# Side-chain substitutions in a minibinder against midkine

Chicken midkine presents a chemically mixed surface, where lysines and arginines lie among aromatic rings, prolines and loop backbone. A binder has to cover nonpolar groups without stranding their charged and polar neighbours away from water.

Target sequence: AKAKKEKMKKEGSECQDWHWGPCIPNSKDCGLGYREGSCGDESRKLKCKIPCNWKKKFGADCKYKFESWGGCSAKTGVKTRSGILKKALYNAECEEVVYVSKPCTAKMKAKAKAKKGKGKD

Starting minibinder, 85 residues: GHFDRFYRNASRRVRRMLRRLMRYNSYFRRFFQEFLEYMLEGMDEEEQEEYLRRIKGREFRRVLRFILKYYFGMSERQIRRLLNQ

Modelled complex:
Amino acid sequence: AKAKKEKMKKEGSECQDWHWGPCIPNSKDCGLGYREGSCGDESRKLKCKIPCNWKKKFGADCKYKFESWGGCSAKTGVKTRSGILKKALYNAECEEVVYVSKPCTAKMKAKAKAKKGKGKD
Amino acid sequence: GHFDRFYRNASRRVRRMLRRLMRYNSYFRRFFQEFLEYMLEGMDEEEQEEYLRRIKGREFRRVLRFILKYYFGMSERQIRRLLNQ
Repeated sequence: AKAKKEKMKKEGSECQDWHWGPCIPNSKDCGLGYREGSCGDESRKLKCKIPCNWKKKFGADCKYKFESWGGCSAKTGVKTRSGILKKALYNAECEEVVYVSKPCTAKMKAKAKAKKGKGKD
Repeated sequence: GHFDRFYRNASRRVRRMLRRLMRYNSYFRRFFQEFLEYMLEGMDEEEQEEYLRRIKGREFRRVLRFILKYYFGMSERQIRRLLNQ
């Protein structure tokens, strides 16, 4: 029923090309905040909110100091290294020790592939 | 900085997407650089390269989706349209 009041209040702006910046949390790296926008010479703020745990999905909350990689397991095709928690950010609950695995190719019969003489690496 | 490092070493497809995002929102470049600085803090060079490779690969769209949704306030529909062009 309320459909056609398209000229009611043009908050003093005729700009149609608003450019909005990112949400900036007020006090931490998450929570309530504001995003700023601009359009010509005008600026405006809008409220926004950043979930406090979203960075956990990208491993940003827990920083680790890792050891060198272990050897490549021919049985599993992976190599592993451990990391010890260095820093926990944003009240994250972090494992004290973690293990990370990475695909690799076990070295079988090194002689079968020993044609690296020209590389001189 | 980290954005230029990320951009220079990215595939043509990733670079094209980044240029599209920068055209779409002029704040994107600065934000993405600050995001990278935050994520790489405390990492050694090997860790940084591994992380950057991961987010340039299969996780690229997932990372962008979260940034666009939570930091730039885009709807799921807007995000799909932007990323699937």

All structures and effects described here are predictions from models, and none has been checked by experiment. Each trial alters the parent sequence, meaning the best design so far, and every substitution is in the binder.

## Trial 1: Tyr27→Gln, Tyr38→Asp, Glu46→Phe, Arg62→Tyr

With Tyr27→Gln, Tyr38→Asp, Glu46→Phe and Arg62→Tyr, predicted binding is about unchanged. In helix 3, Asp38 forms a salt bridge with target Lys55 but sits near the like charge of target Asp29. Gln27 keeps target Pro22 while losing Trp20 and Gly21. Tyr62 retains target Phe58 without the arginine's hydrogen bond to the Lys57 backbone, and Phe46 finds no lasting partner. Gains and losses may cancel, and the starting design stays.

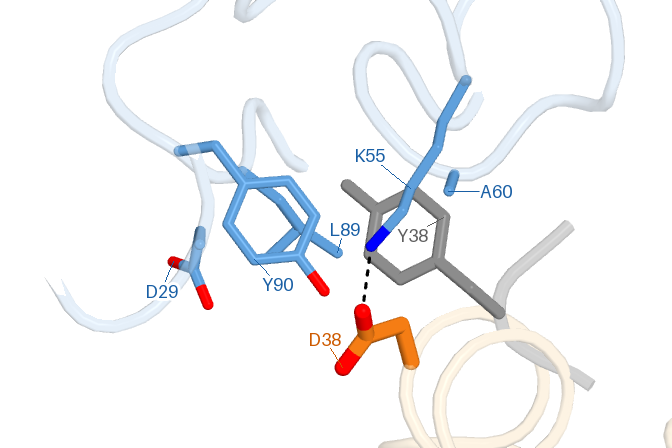
Tyr38→Asp near target Asp29, Lys55 and Tyr90, with the old side chain gray, the new one orange and target residues blue. These views use one predicted model apiece and draw its polar contacts as dashes; the text counts only contacts that most of the models share.

## Trial 2: Asn25→Tyr, Phe35→Ala, Arg62→Gln, Phe66→Ile

Combining Asn25→Tyr, Phe35→Ala, Arg62→Gln and Phe66→Ile gives a poorer predicted binder. In the parent sequence, both phenylalanines lie against target Trp54, while Asn25 and Arg62 hydrogen-bond to the target backbone at Trp20 and Lys57. The variant cannot be placed reliably, so its contacts are unknown. Lost aromatic packing is a plausible cause, though no substitution is isolated.

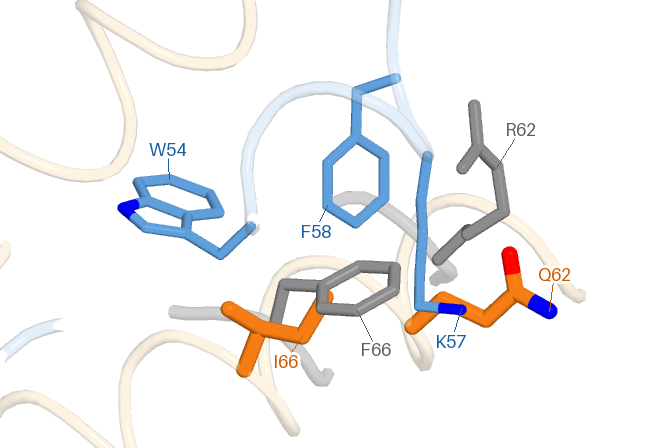
Phe66→Ile and Arg62→Gln with target Trp54, Lys57 and Phe58.

## Trial 3: Phe31→Ile, Met39→Leu

Phe31→Ile and Met39→Leu, both in helix 3, make a better predicted binder and are carried forward. Ile31 rests on target Pro22 as the phenylalanine did, so that contact needs no ring. Met39 only grazed target Lys55, Phe58 and Lys63, whereas the Leu39 backbone hydrogen-bonds to Lys63. Binder Phe35 also reaches target Lys55. The compact, branched side chains may together let the helix settle more closely.

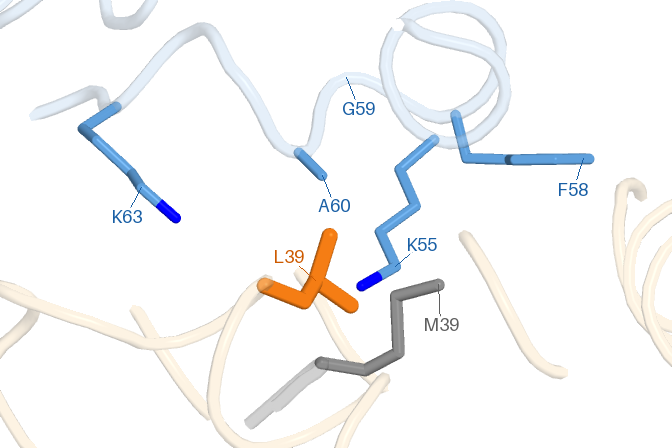
Met39→Leu beside target Lys55, Phe58 and Lys63.

## Trial 4: Tyr27→Thr, Gly73→Met

The variant carrying Tyr27→Thr and Gly73→Met is a poorer predicted binder and is dropped. The small threonine keeps target Pro22 but loses Gly21. In a loop where glycine scarcely met the target, Met73 now presses against target Arg35 and Cys48. The binder shifts, and its Asn25 and Tyr71 lose target Trp20 and Trp54, respectively. Either the missing ring or the added bulk could be responsible.

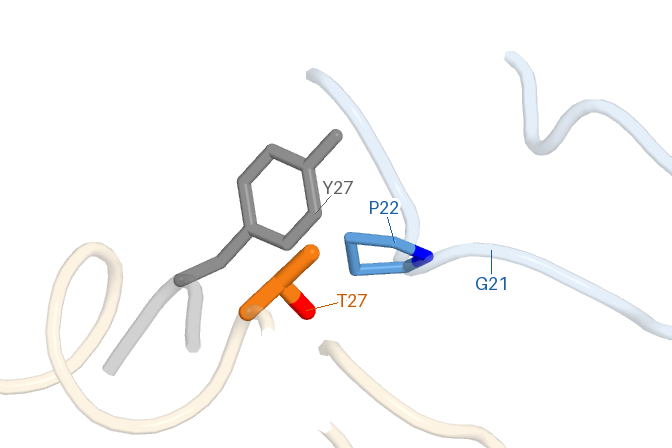
Tyr27→Thr with target Gly21 and Pro22.

## Trial 5: Leu39→Tyr, Glu41→Arg, Glu47→Asp, Arg53→Glu

Together, Leu39→Tyr, Glu41→Arg, Glu47→Asp and Arg53→Glu yield a poorer predicted binder. Tyr39 keeps the backbone bond to target Lys63 and adds packing with Phe58 and Ala60, while Asp47 reaches target Phe66. However, two previously peripheral positions now meet like charges: Arg41 near target Lys63, and Glu53 near target Asp121. Repulsion may outweigh the new packing, and the parent sequence is kept.

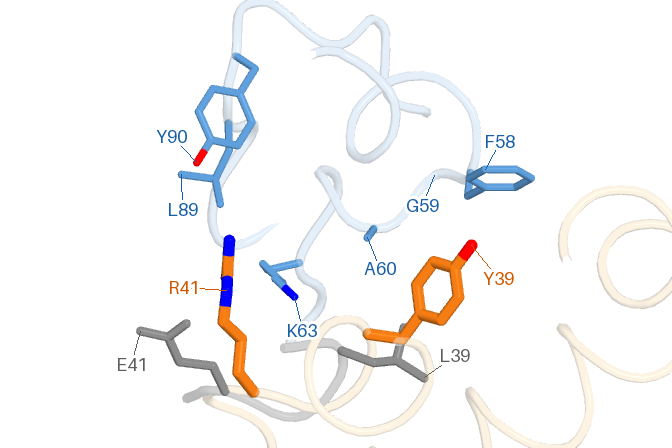
Leu39→Tyr and Glu41→Arg among target Phe58, Ala60, Lys63 and Tyr90.

## Trial 6: Leu39→Met, Tyr51→Glu, Ile55→Leu, Val63→Met

Leu39→Met, Tyr51→Glu, Ile55→Leu and Val63→Met produce a comparable predicted binder, which is not adopted. Met39 contacts target Lys55 and Ala60 and keeps the backbone bond to Lys63, so that bond does not require leucine. Glu51 loses the tyrosine's hydrogen bond to the backbone of target Phe58. Met63 lies against that same residue and Leu55 skims it, much like their predecessors.

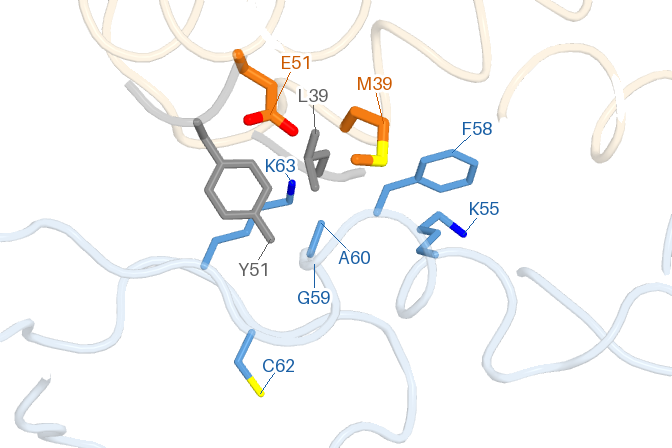
Leu39→Met and Tyr51→Glu with target Lys55, Phe58, Ala60 and Lys63.

## Trial 7: Leu39→Arg, Glu59→Leu

Introducing Leu39→Arg and Glu59→Leu leaves a poorer predicted binder. Leu59 touches target Phe58 as the glutamate did. Arg39 hydrogen-bonds to the target backbone from Phe58 to Ala60, but gives up the bond to Lys63 and places a positive charge beside that lysine. As in trial 5, repulsion there may cost more than the new contacts return. Neither substitution is kept.

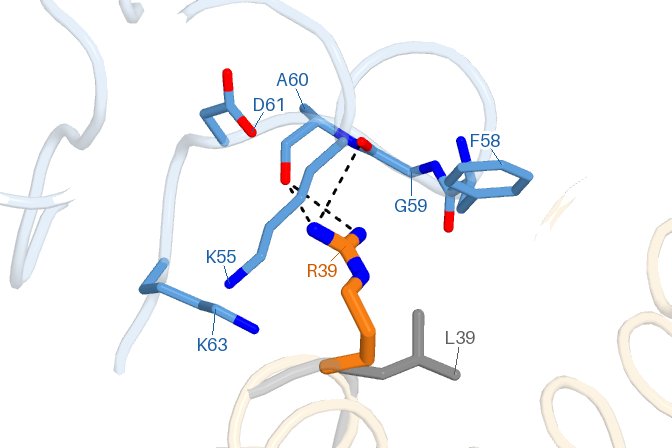
Leu39→Arg near target Phe58, Gly59, Ala60 and Lys63, with the old binder laid onto the new pose.

## Trial 8: Asn25→Arg

Asn25→Arg alone makes neither a better nor a poorer predicted binder. The loop asparagine hydrogen-bonded to the backbone of target Trp20, which the arginine merely brushes. That bond appears dispensable, although new contacts elsewhere, including binder Glu47 with target Phe66 and Arg81, may compensate. Asn25 stays.

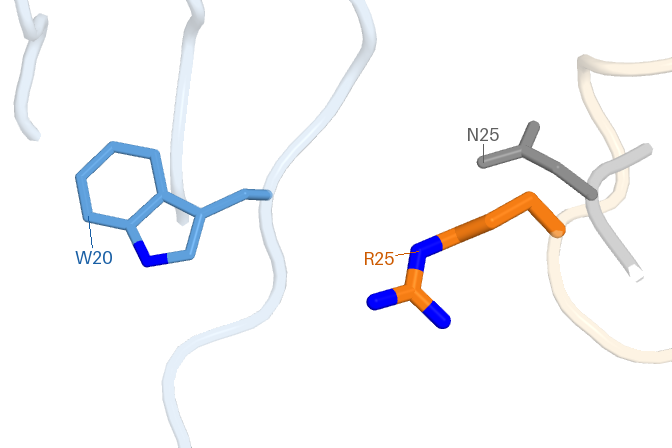
Asn25→Arg beside target Trp20.

## Trial 9: Leu39→Ile, Ile55→Leu

After Leu39→Ile and Ile55→Leu, predicted binding is roughly level with that of the parent sequence, which remains in place. Ile39 preserves the backbone bond to target Lys63 and meets Phe58, while Leu55 has no persistent contact. Elsewhere, binder Phe66 loses target Phe58. Position 39 seems to accept several medium-sized aliphatic side chains.

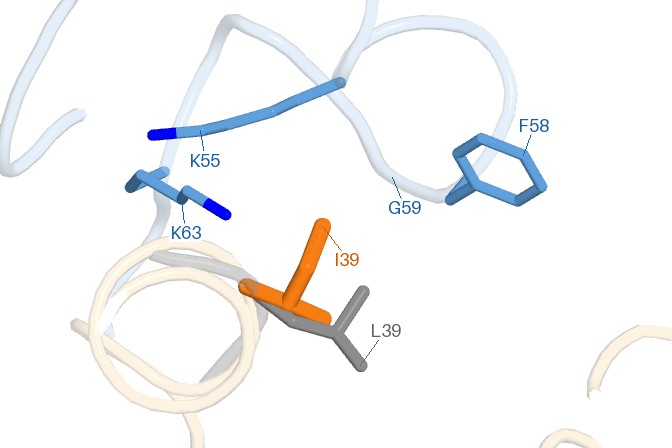
Leu39→Ile near target Lys55, Phe58 and Lys63, with the old binder superimposed on the new pose.

## Trial 10: Met43→Tyr

Met43→Tyr gives a slightly better predicted binder and enters the parent sequence. The loop methionine hardly reached target Lys63, whereas the tyrosine lies against both Lys63 and Tyr64. An aromatic ring offers a broad face to a lysine's hydrocarbon chain without adding charge, which plausibly explains the small gain from this single substitution.

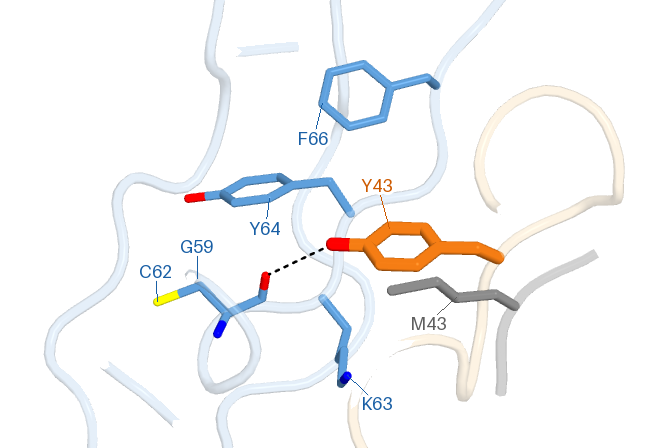
Met43→Tyr with target Lys63, Tyr64 and Phe66.

## Trial 11: Glu34→Arg, Phe35→Trp, Glu47→Asp, Arg54→Gln

The design with Glu34→Arg, Phe35→Trp, Glu47→Asp and Arg54→Gln is a far poorer predicted binder and is discarded. Phe35 spanned target Trp54 and Phe58, but the larger Trp35 holds only Trp54. Binder Tyr43, Phe66 and Phe72 also lose packing with target Lys63, Phe58 and Pro22, respectively. Asp47 gains a hydrogen bond to the target backbone at Phe66, while Arg34 and Gln54 make little or no contact. The bulky indole may unseat the interface, though the other substitutions could contribute.

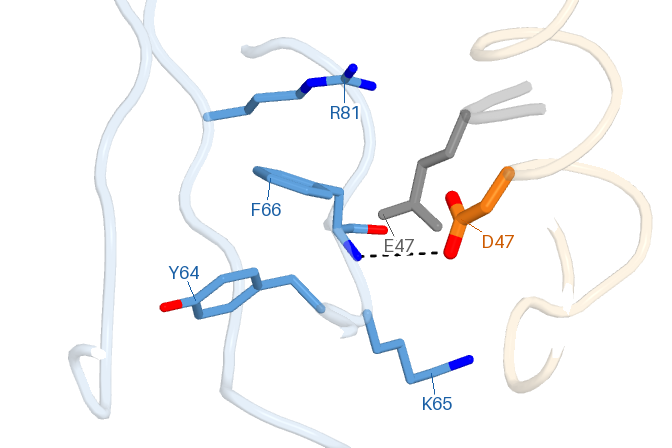
Glu47→Asp among target Tyr64, Lys65, Phe66 and Arg81.

## Trial 12: Ile55→Leu, Glu59→Arg, Val63→Met, Glu76→Asp

From Ile55→Leu, Glu59→Arg, Val63→Met and Glu76→Asp comes a better predicted binder, and all four are carried forward. In helix 5, Met63 takes over the valine's contact with target Phe58, and the other three have no steady partner. Binder Leu39 gains target Ala60. These contacts do not really explain the improvement, particularly as Leu55 and Met63 brought no net gain in trial 6's combination.

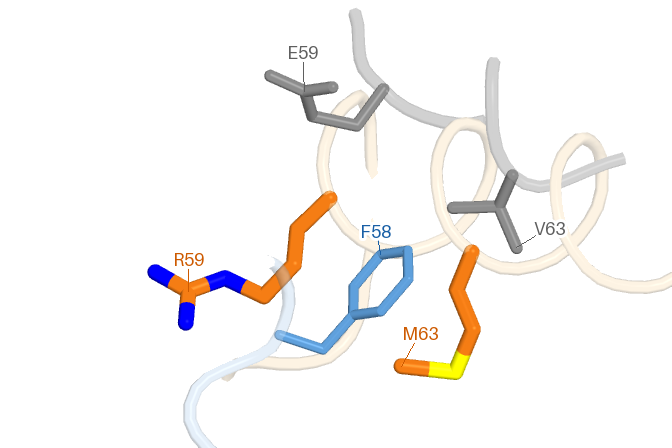
Val63→Met and Glu59→Arg with target Phe58.

## Trial 13: Glu41→Val

Glu41→Val results in a similar predicted binder, so the glutamate stays. Valine keeps the loop's backbone hydrogen bond to target Lys63 but loses packing with Leu89 and a hydrogen bond to Tyr90. Those contacts may matter little, or be offset as binder Glu47 and Glu50 reach target Lys65 and Arg81.

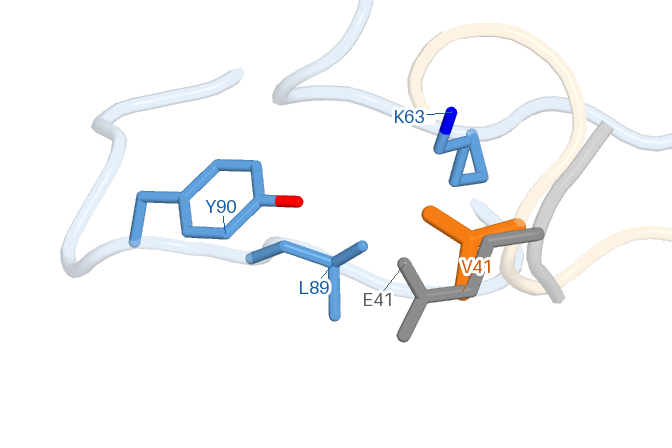
Glu41→Val near target Lys63, Leu89 and Tyr90.

## Trial 14: Gly42→Tyr, Phe72→Trp

Pairing Gly42→Tyr with Phe72→Trp makes a far poorer predicted binder. Tyr42 retains the glycine's backbone bond to target Lys86 and adds packing with Lys63, Lys86 and Lys87. Trp72 stays on target Pro22 but loses its backbone bond to Arg35, and binder Asn25, Tyr27 and Ile31 each lose a contact along target Trp20 to Pro22. Extra bulk at either site, or lost glycine flexibility, may pull the binder away from this loop.

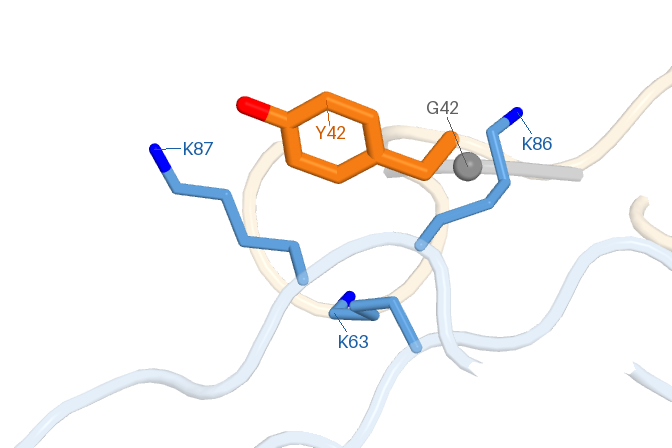
Gly42→Tyr with target Lys63, Lys86 and Lys87, the old binder overlaid on the new pose.

## The final design

The best design comes from trial 12 and carries Phe31→Ile, Met39→Leu, Met43→Tyr, Ile55→Leu, Glu59→Arg, Val63→Met and Glu76→Asp. It is a far better predicted binder than the start, with an interface modelled at moderate confidence.

Final sequence: GHFDRFYRNASRRVRRMLRRLMRYNSYFRRIFQEFLEYLLEGYDEEEQEEYLRRLKGRRFRRMLRFILKYYFGMSDRQIRRLLNQ

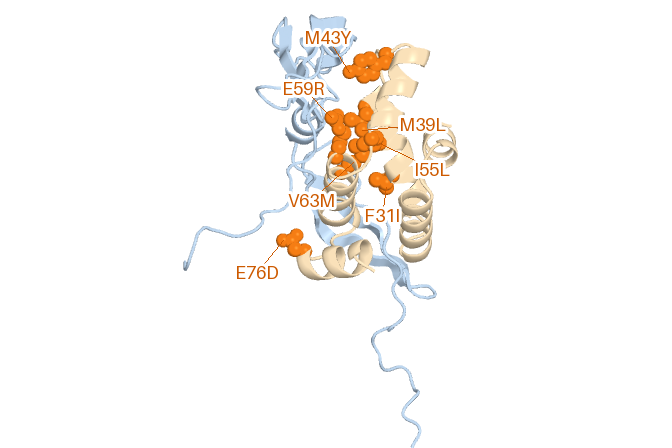
The whole final complex, with the target pale blue, the binder pale orange and side chains that differ from the start as orange spheres.

## What midkine wants from a binder

The predictions favor a nonpolar face over target Trp54 and Phe58, built from binder Phe35 and Phe66 with support from Tyr38, Leu39 and Met63. Binder Tyr27, Ile31 and Phe72 cover target Pro22, while Tyr70 and Tyr71 meet target Pro51 and Ile50. The binder's backbone adds hydrogen bonds to target Cys23, Arg35, Lys63 and Lys86.

Near target Lys63, the favored choices are a medium aliphatic residue at binder position 39 and tyrosine at 43, the only substitution shown to help on its own. Position 41 accepts glutamate or valine, and position 25 asparagine or arginine.

The cautions are inferred from combined substitutions. The predictions disfavor arginine at 39 or 41, trimming the rings at 35 and 66, and adding bulk at Phe35, Gly42, Phe72 or Gly73. They favor side chains that fit locally while leaving the binder seated on both the target's Pro22 loop and its aromatic helix.